Reading a nanobody interface on a bacterial carrier domain-containing protein

The surface covered by this nanobody was a mostly helical patch on a bacterial carrier domain-containing protein. Leucines, isoleucine, methionine, valine and alanine gave it a greasy character, with serines and charged side chains offering polar partners alongside.

Target sequence: MFQPLDSPQPKQLPRTVEEVVDILFSDLLLRDRVIMATLSEEELDSSVYLALAKSIRKEFGLYNGNDHLIESCRSYLGREYDSFEDPAMVIIKELWRKIRANHHLRLVKA

Starting nanobody: QLQLVESGGGLVQAGGSMRLSCAASGTDYVYLMGWHRQAPGKQRELVARIVLRITEYDDSVKGRFTISRDNTKNTVYLQMNSLKVEDTAVYYCAAARFGSRSPDENGFDYWGQGTQVTVSS

Predicted starting complex, target first:
């Protein structure tokens, strides 16, 4: 038995930051979301980036054939993102922002 | 302190299958898990890793090995099919939690004791 159950369709890659973020968000465990919501931006840079950026580039074809996703990432560069920001970090930070927006009630839960 | 408990190793005939398991005890904040292997006299090499839903495999095991994670636990599995004598090695579970201070080049900060997999011809 061989199965691509955990693989996306090889030739159907997400084209936008939002699509990638939705995929990653939907696959997070609740505990992972809670923990990520507590991280500072500095902690994203120093730990989450190391673990996630390589995998994101490989899975979604950043710098390896997915021109649409690269252009989507670049559309975030400028005022809110440093013009030198790594596209993979744009995705990670947008994921982090979505998590925080959806879990702000849990940050104050007793 | 994160502890990784491996199981599933042993002896198997070439062409056979084996499933390794690894549970991270006592925590829900492990976000990266994976498997490395080390054959005698060789450097330890990445076999497979999983972070969120993203999987990566060494080219030598693609199509034969599948890494998966229990969605409700910090438990990772390595299903090994079509085993070859060259797959013989000690297999190490590895993991990282948020806030790791000394991750390796693949992001891992914690390691299991290893489990021997021996593939006989």
């Amino acid at each position: 038995m061989f199965q691509p159950l955990d693989s996306p369709q090889p030739k159907q890659l997400p084209r936008t930051v939002e699509e990638v973020v939705d995929i990653l968000f939907s696959d997070l465990l609740l505990r992972d979301r809670v923990i990520m919501a507590t991280l500072s931006e500095e902690e994203l840079d120093s730990s989450v980036y190391l673990a996630l950026a390589k995998s994101i580039r490989k899975e979604f074809g950043l710098y390896n054939g997915n021109d649409h996703l690269i252009e989507s990432c670049r559309s975030y560069l400028g005022r809110e993102y440093d013009s030198f920001e790594d596209p993979a970090m744009v995705i990670i930070k947008e994921l982090w922002r979505k998590i925080r927006a959806n879990h702000h009630l849990r940050l104050v839960k007793a | 302190q994160l502890q990784l408990v491996e199981s599933g190793g042993g002896l198997v005939q070439a062409g056979g299958s084996m499933r390794l398991s690894c549970a991270a005890s006592g925590t829900d904040y492990v976000y990266l898990m994976g498997w490395h292997r080390q054959a005698p006299g060789k450097q330890r090499e990445l076999v497979a890793r999983i972070v969120l839903r993203i999987t990566e495999y060494d080219d030598s095991v693609k199509g034969r090995f599948t890494i998966s994670r229990d969605n409700t636990k910090n438990t990772v599995y390595l299903q090994m099919n079509s085993l070859k004598v060259e797959d013989t090695a000690v297999y190490y579970c590895a993991a990282a939690r948020f806030g790791s201070r000394s991750p390796d080049e693949n992001g891992f900060d914690y390691w299991g004791q290893g489990t021997q997999v021996t593939v006989s011809s």

Residues are numbered sequentially along each chain, not by an antibody scheme. All structures and outcomes were computed rather than measured, so effects on binding are at best plausible guesses.

In the starting model, the binder's CDR2 loop spanned the target from Leu24 and Asp27 to Lys58 and Glu59, CDR1 met target Ile35, Ser47 and Ala51, and CDR3 reached the hydrophobic group around target Met36. This design was the first running best. Each variant was built on the running best and compared with it, and mutations were carried forward only if it ranked higher.

1. E56Q in CDR2 and F98V in CDR3 together ranked lower. Binder Glu56 had hydrogen-bonded to target Ser55 and lain against Lys58, while binder Phe98 had covered target Ile35, Met36, Leu39 and Val48. The variant could not be placed reliably. Valine may have been too short for that hydrophobic group, but its effect was not separated from the loss of charge at position 56.

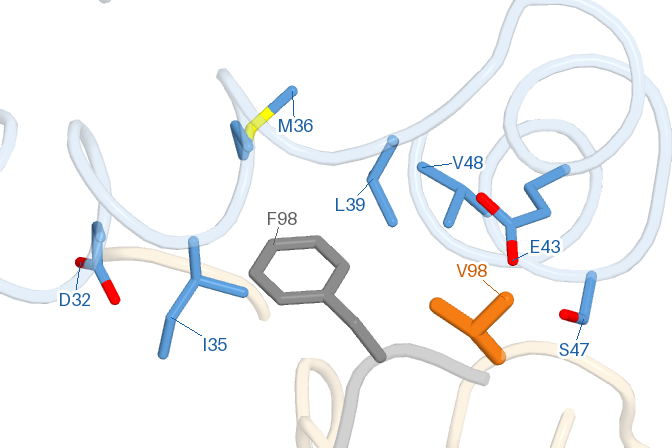
F98V is shown with the old side chain in gray, the new one in orange, and target residues including Ile35, Met36, Leu39 and Val48 in blue. Dashes in these pictures mark polar contacts in a single prediction; only those that persist from model to model count as bonds in the text.

2. With Y29I in CDR1 and L52Y in CDR2, predicted binding was weaker. Binder Tyr29 had rested on target Ile35, and binder Leu52 among the target's Leu24, Leu28 and Leu52. No dependable arrangement emerged. Losing the ring at position 29 or bringing a hydroxyl among leucines could each have been costly.

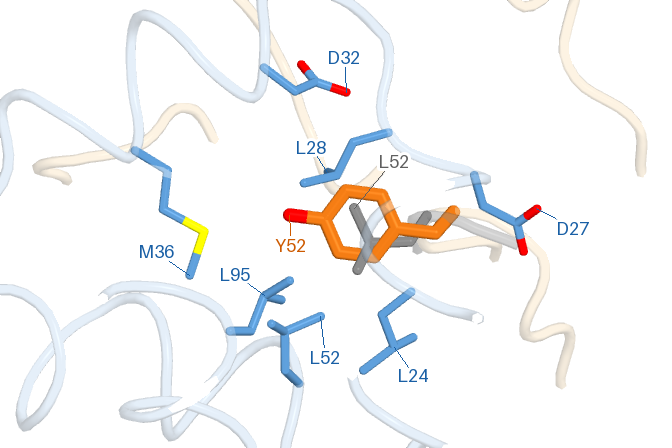
L52Y is shown with target residues including Leu24, Leu28, Asp32 and Leu52.

3. The CDR2 mutation R53K ranked worse. Binder Arg53 had formed a salt bridge with target Asp27, and the lysine's contacts were uncertain. Since lysine kept the positive charge, the reach or flat, branched end of arginine may have mattered.

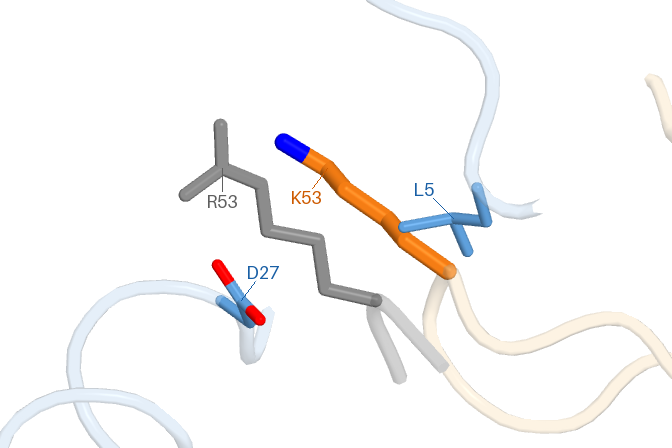
R53K is shown with target Leu5 and Asp27.

4. E56W ranked below the running best. It put a large, neutral ring where binder Glu56 had met target Ser55 and Lys58, and the complex was not modelled with confidence. In the starting design, the glutamate's polar contacts perhaps helped to hold CDR2 in position.

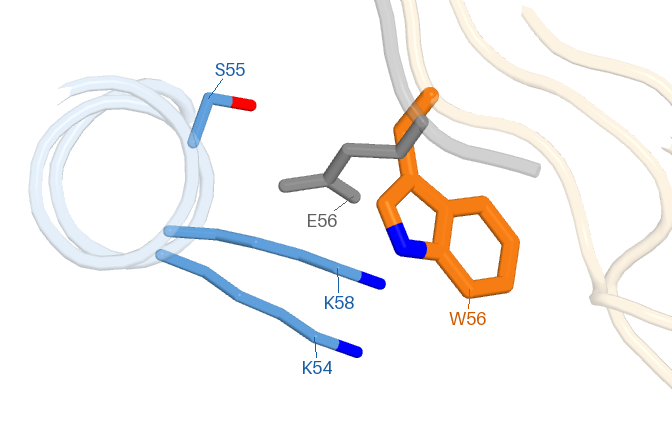
E56W is shown beside target Lys54, Ser55 and Lys58.

5. Predicted binding weakened with I54E in CDR2. Binder Ile54 had nestled against target Leu24, Ser55, Ile56 and Glu59. Although the new geometry was unsettled, a carboxylate there would plausibly have lost water beside hydrophobic groups and been repelled by target Glu59.

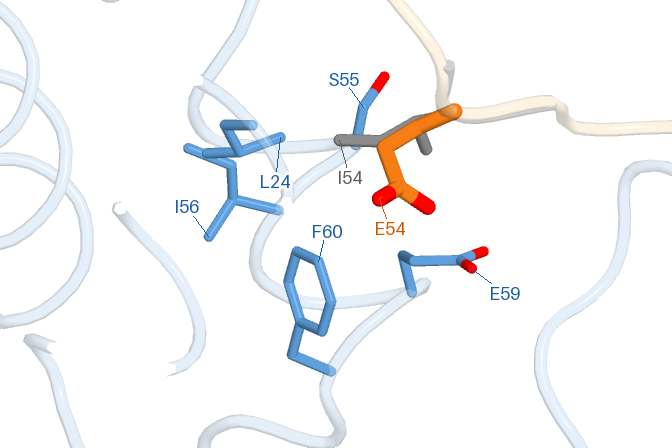
I54E, laid onto the earlier design's pose, is shown with target Leu24, Ser55, Ile56, Glu59 and Phe60.

6. Combining Y31F in CDR1 with V51A in CDR2 gave a lower rank. Binder Tyr31 had hydrogen-bonded to the backbone of target Ser47 and touched Ala51, and binder Val51 had met target Leu52. The variant had no trustworthy placement. One mutation removed a hydroxyl and the other trimmed hydrophobic bulk, and either might have been responsible.

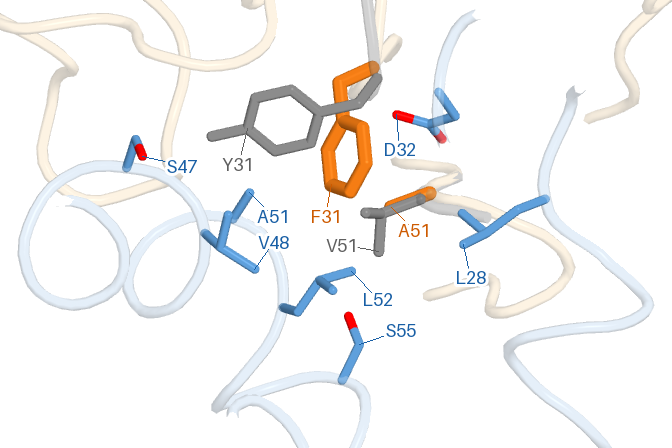
Y31F and V51A are shown with target residues including Ser47, Ala51 and Leu52.

7. E56S ranked worse. Serine can form hydrogen bonds, but it is shorter than the glutamate that had reached target Ser55, and it offers no charge to Lys58. Its own contacts could not be established. As with glutamine and tryptophan, the result suggested that the starting design relied on Glu56.

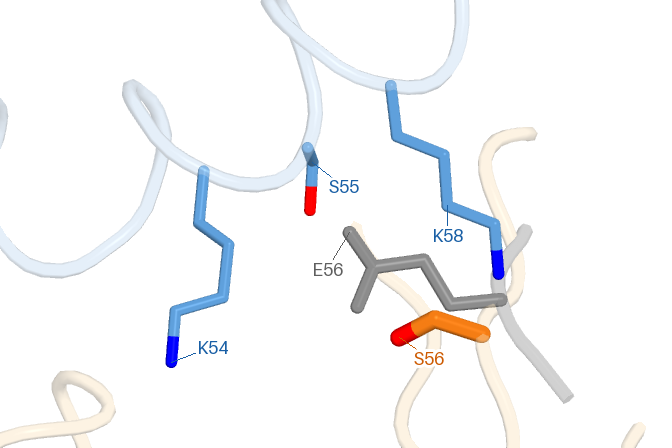
E56S is shown near target Lys54, Ser55 and Lys58.

8. The variant carrying L52I ranked lower. Binder Leu52 had fitted against target Leu24, Leu28 and Leu52, and no convincing fit was found for its isomer. Isoleucine branches closer to the backbone, so the position appeared sensitive to shape as well as greasiness.

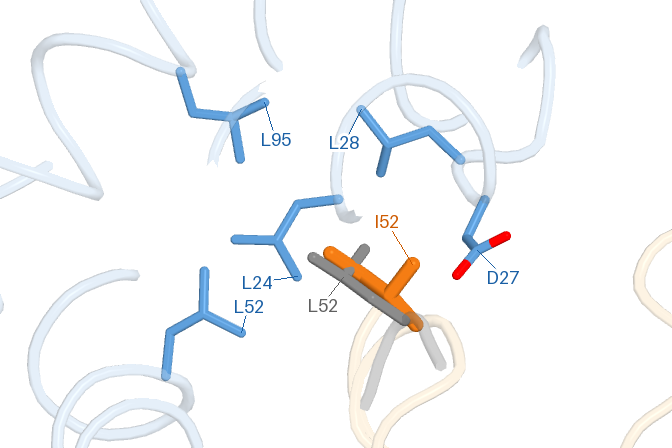
L52I, overlaid on the earlier design's pose, is shown with target residues including Leu24, Leu28 and Leu52.

9. L52F and F98Y together ranked far higher, and this variant became the running best. Binder Phe52 kept the contacts with target Leu28 and Leu52, gave up Leu24 and reached Asp32. Binder Tyr98 still covered target Ile35, Met36, Leu39 and Val48, and added a hydrogen bond to Asp32. A broader hydrophobic face at position 52 and a hydroxyl partner for the aspartate were both plausible benefits, though this comparison could not divide the credit.

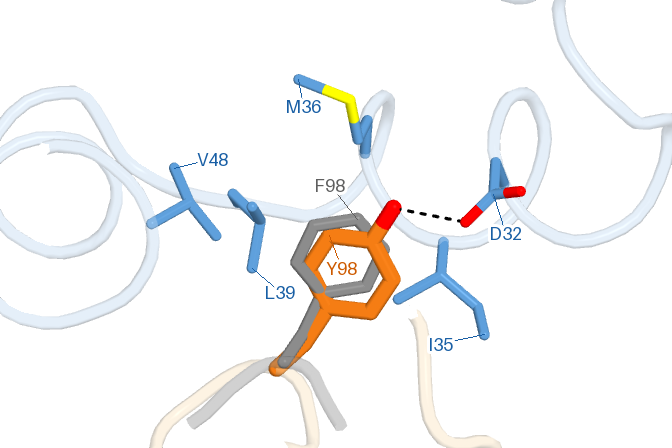
F98Y is shown with target Asp32, Ile35, Met36, Leu39 and Val48.

10. On this new background, E56W ranked higher and was carried forward. Binder Glu56 had by now been forming salt bridges with target Lys54 and Lys58, and the tryptophan lay against those same lysines. Elsewhere, binder framework Leu46 gained contact with target Lys54, and binder Tyr98 lost target Val48. An indole can shelter the long hydrocarbon stems of lysines, which may have outweighed the salt bridges. The same mutation had ranked lower in variant 4, so its value apparently depended on the rest of the interface.

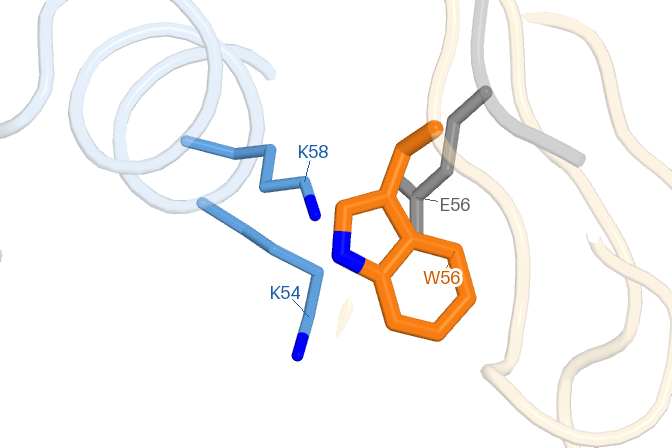
E56W is shown with target Lys54 and Lys58.

11. Predicted binding was far weaker with R53G and Y98F. Binder Arg53 had leaned on target Asp27, and binder Tyr98 had hydrogen-bonded to target Asp32. The altered nanobody found no reliable position. Glycine removed a side chain and could have loosened CDR2, while phenylalanine removed the bonding hydroxyl, so neither could be blamed alone.

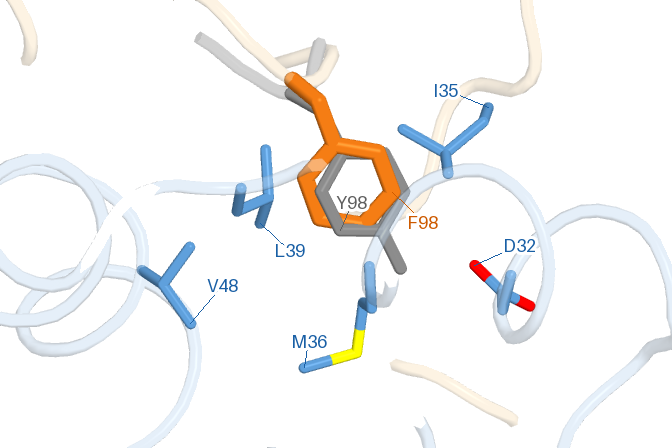
Y98F, laid onto the earlier design's pose, is shown with target Asp32, Ile35, Met36, Leu39 and Val48.

12. The CDR3 pair S100F and G107K ranked much worse. Binder Ser100 had only grazed target Ser47, as had binder Gly107 at target Leu50 and Ala51, and the new arrangement was doubtful. Such faint contacts did not explain the drop, though larger side chains might have crowded the interface or reshaped the loop.

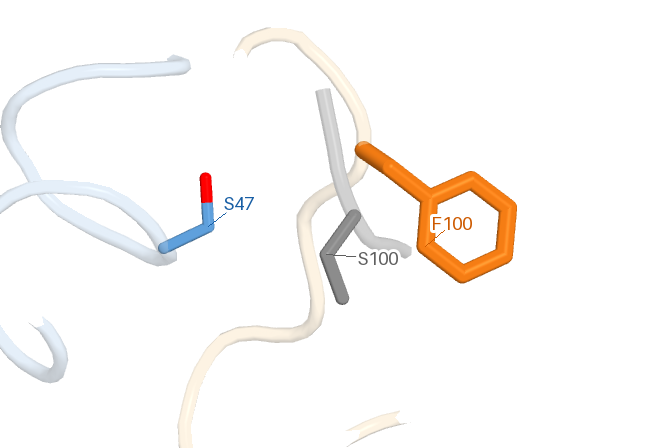
S100F, overlaid on the earlier design's pose, is shown beside target Ser47.

13. Y31K ranked far below the running best. Binder Tyr31 had sat against target Ala51, and the lysine could not be located with confidence. A flexible, charged side chain was presumably a poor substitute for a ring over this small nonpolar residue.

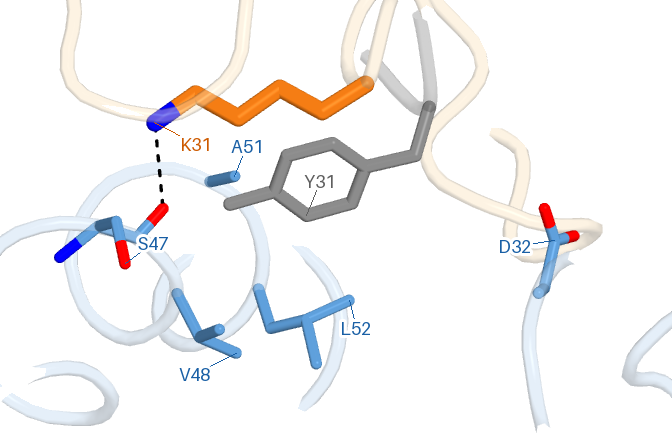
Y31K is shown with target residues including Ser47, Val48, Ala51 and Leu52.

14. Y29I alone made predicted binding much weaker. Binder Tyr29 had lain along target Arg31, Asp32 and Ile35 and hydrogen-bonded to Asp32, whereas isoleucine kept only Arg31 and Ile35. Other contacts shifted too. Binder Tyr31 gained target Val48 and a hydrogen bond to the Ser47 backbone, and binder Phe52 gained target Met36, but binder Leu46 and Trp56 left target Lys54, and binder Val51 left target Leu52. The tyrosine's hold on Asp32 may therefore have helped to orient the whole nanobody.

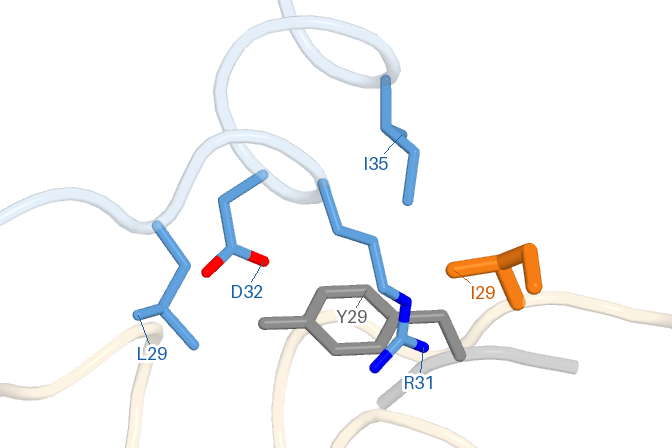
Y29I is shown with target Leu29, Arg31, Asp32 and Ile35.

15. L32F in CDR1 with E105D in CDR3 ranked far lower. Binder Leu32 had pressed against target Ala51, while binder Glu105 had merely brushed target Leu50. The variant's placement was unreliable. A ring may have been too bulky over the alanine, although the shortened acid could also have contributed.

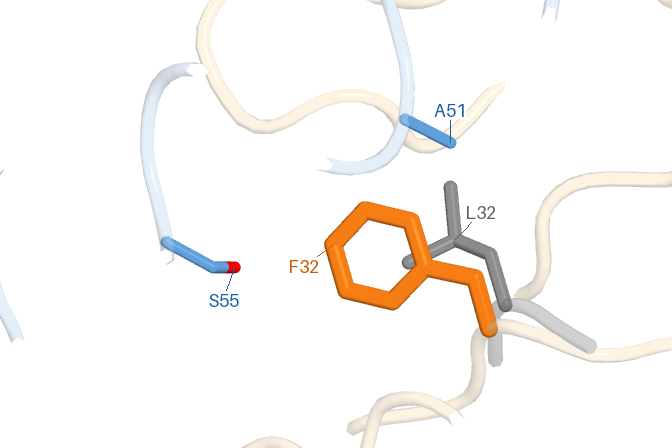
L32F is shown with target Ala51 and Ser55.

16. With N106G in CDR3, the design ranked much worse. Binder Asn106 had made only glancing contact with target Leu50, Ala51 and Lys54, and no clear binding geometry remained. The contacts did not account for so large a loss, but added loop flexibility was one possibility.

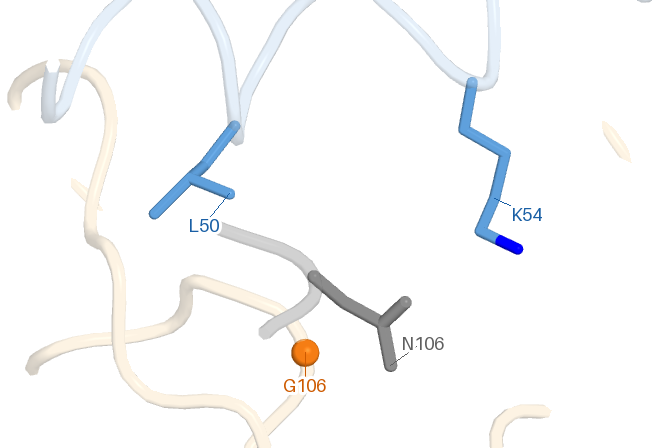
N106G, laid onto the earlier design's pose, is shown with target Leu50 and Lys54.

17. Y29S together with E105V gave far weaker predicted binding. Serine lacked the ring and reach with which binder Tyr29 had engaged target Arg31, Asp32 and Ile35, and valine replaced an acid that had scarcely met target Leu50. The new contacts were uncertain. Loss of the tyrosine would fit variant 14, but position 105 had also changed in variant 15 and could not be cleared.

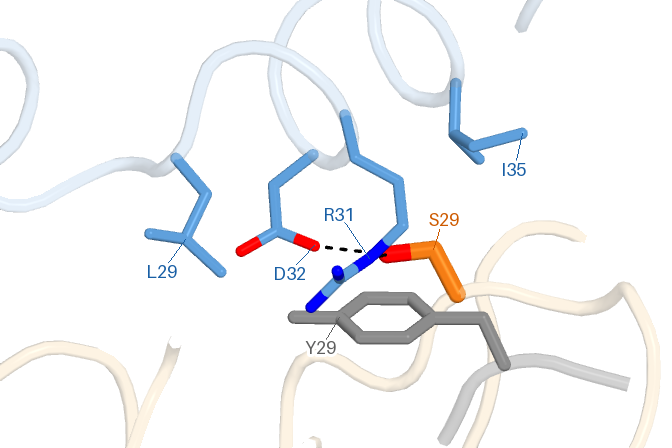
Y29S is shown beside target Leu29, Arg31, Asp32 and Ile35.

18. The reversion F52L ranked far lower. Binder Phe52 had bridged target Leu28, Asp32 and Leu52, and with leucine restored the nanobody no longer settled convincingly. This isolated one mutation from variant 9: even with Tyr98 and Trp56 present, the prediction depended on Phe52, probably because its ring filled the site better.

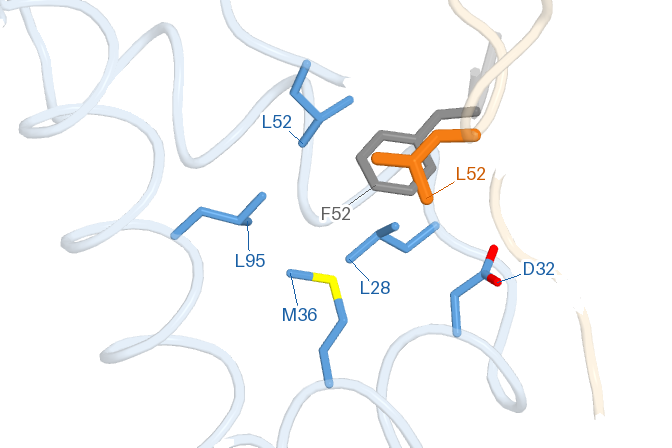
F52L is shown with target Leu28, Asp32, Met36, Leu52 and Leu95.

The best design overall was variant 10, carrying L52F, E56W and F98Y. It ranked far above the start, and its interface was predicted with moderate confidence.

Final nanobody: QLQLVESGGGLVQAGGSMRLSCAASGTDYVYLMGWHRQAPGKQRELVARIVFRITWYDDSVKGRFTISRDNTKNTVYLQMNSLKVEDTAVYYCAAARYGSRSPDENGFDYWGQGTQVTVSS

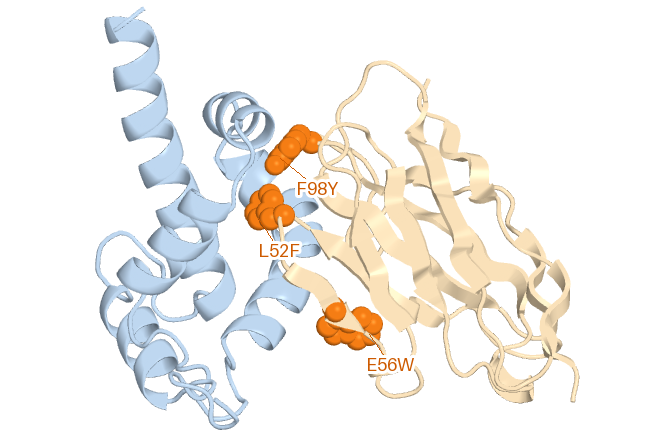
The whole final complex is shown with the target in pale blue, the binder in pale orange, and the side chains changed by L52F, E56W and F98Y as orange spheres.

On this target, the predictions favored aromatic side chains over the hydrophobic patch, with hydroxyls where they could reach target Asp32. The clearest support was for binder Phe52 against target Leu28 and Leu52, and for binder Tyr29 at target Asp32 and Ile35. Binder Tyr98 combined hydrophobic cover with its own bond to that aspartate, though it was never tested alone. Tryptophan at binder position 56 suited target Lys54 and Lys58 once Phe52 and Tyr98 were present, whereas glutamate was preferred before that.

The predictions also favored keeping the binder's Arg53 beside target Asp27, its hydrophobic Ile54 beside target Ser55 and Glu59, and its Tyr31 over target Ala51. They disfavored leucine or isoleucine at binder position 52, isoleucine at 29, lysine at 31 and an acid at 54. Every variant that altered CDR3 from position 100 to 107 ranked far lower, so light contact with the target was no sign that a residue was free to change.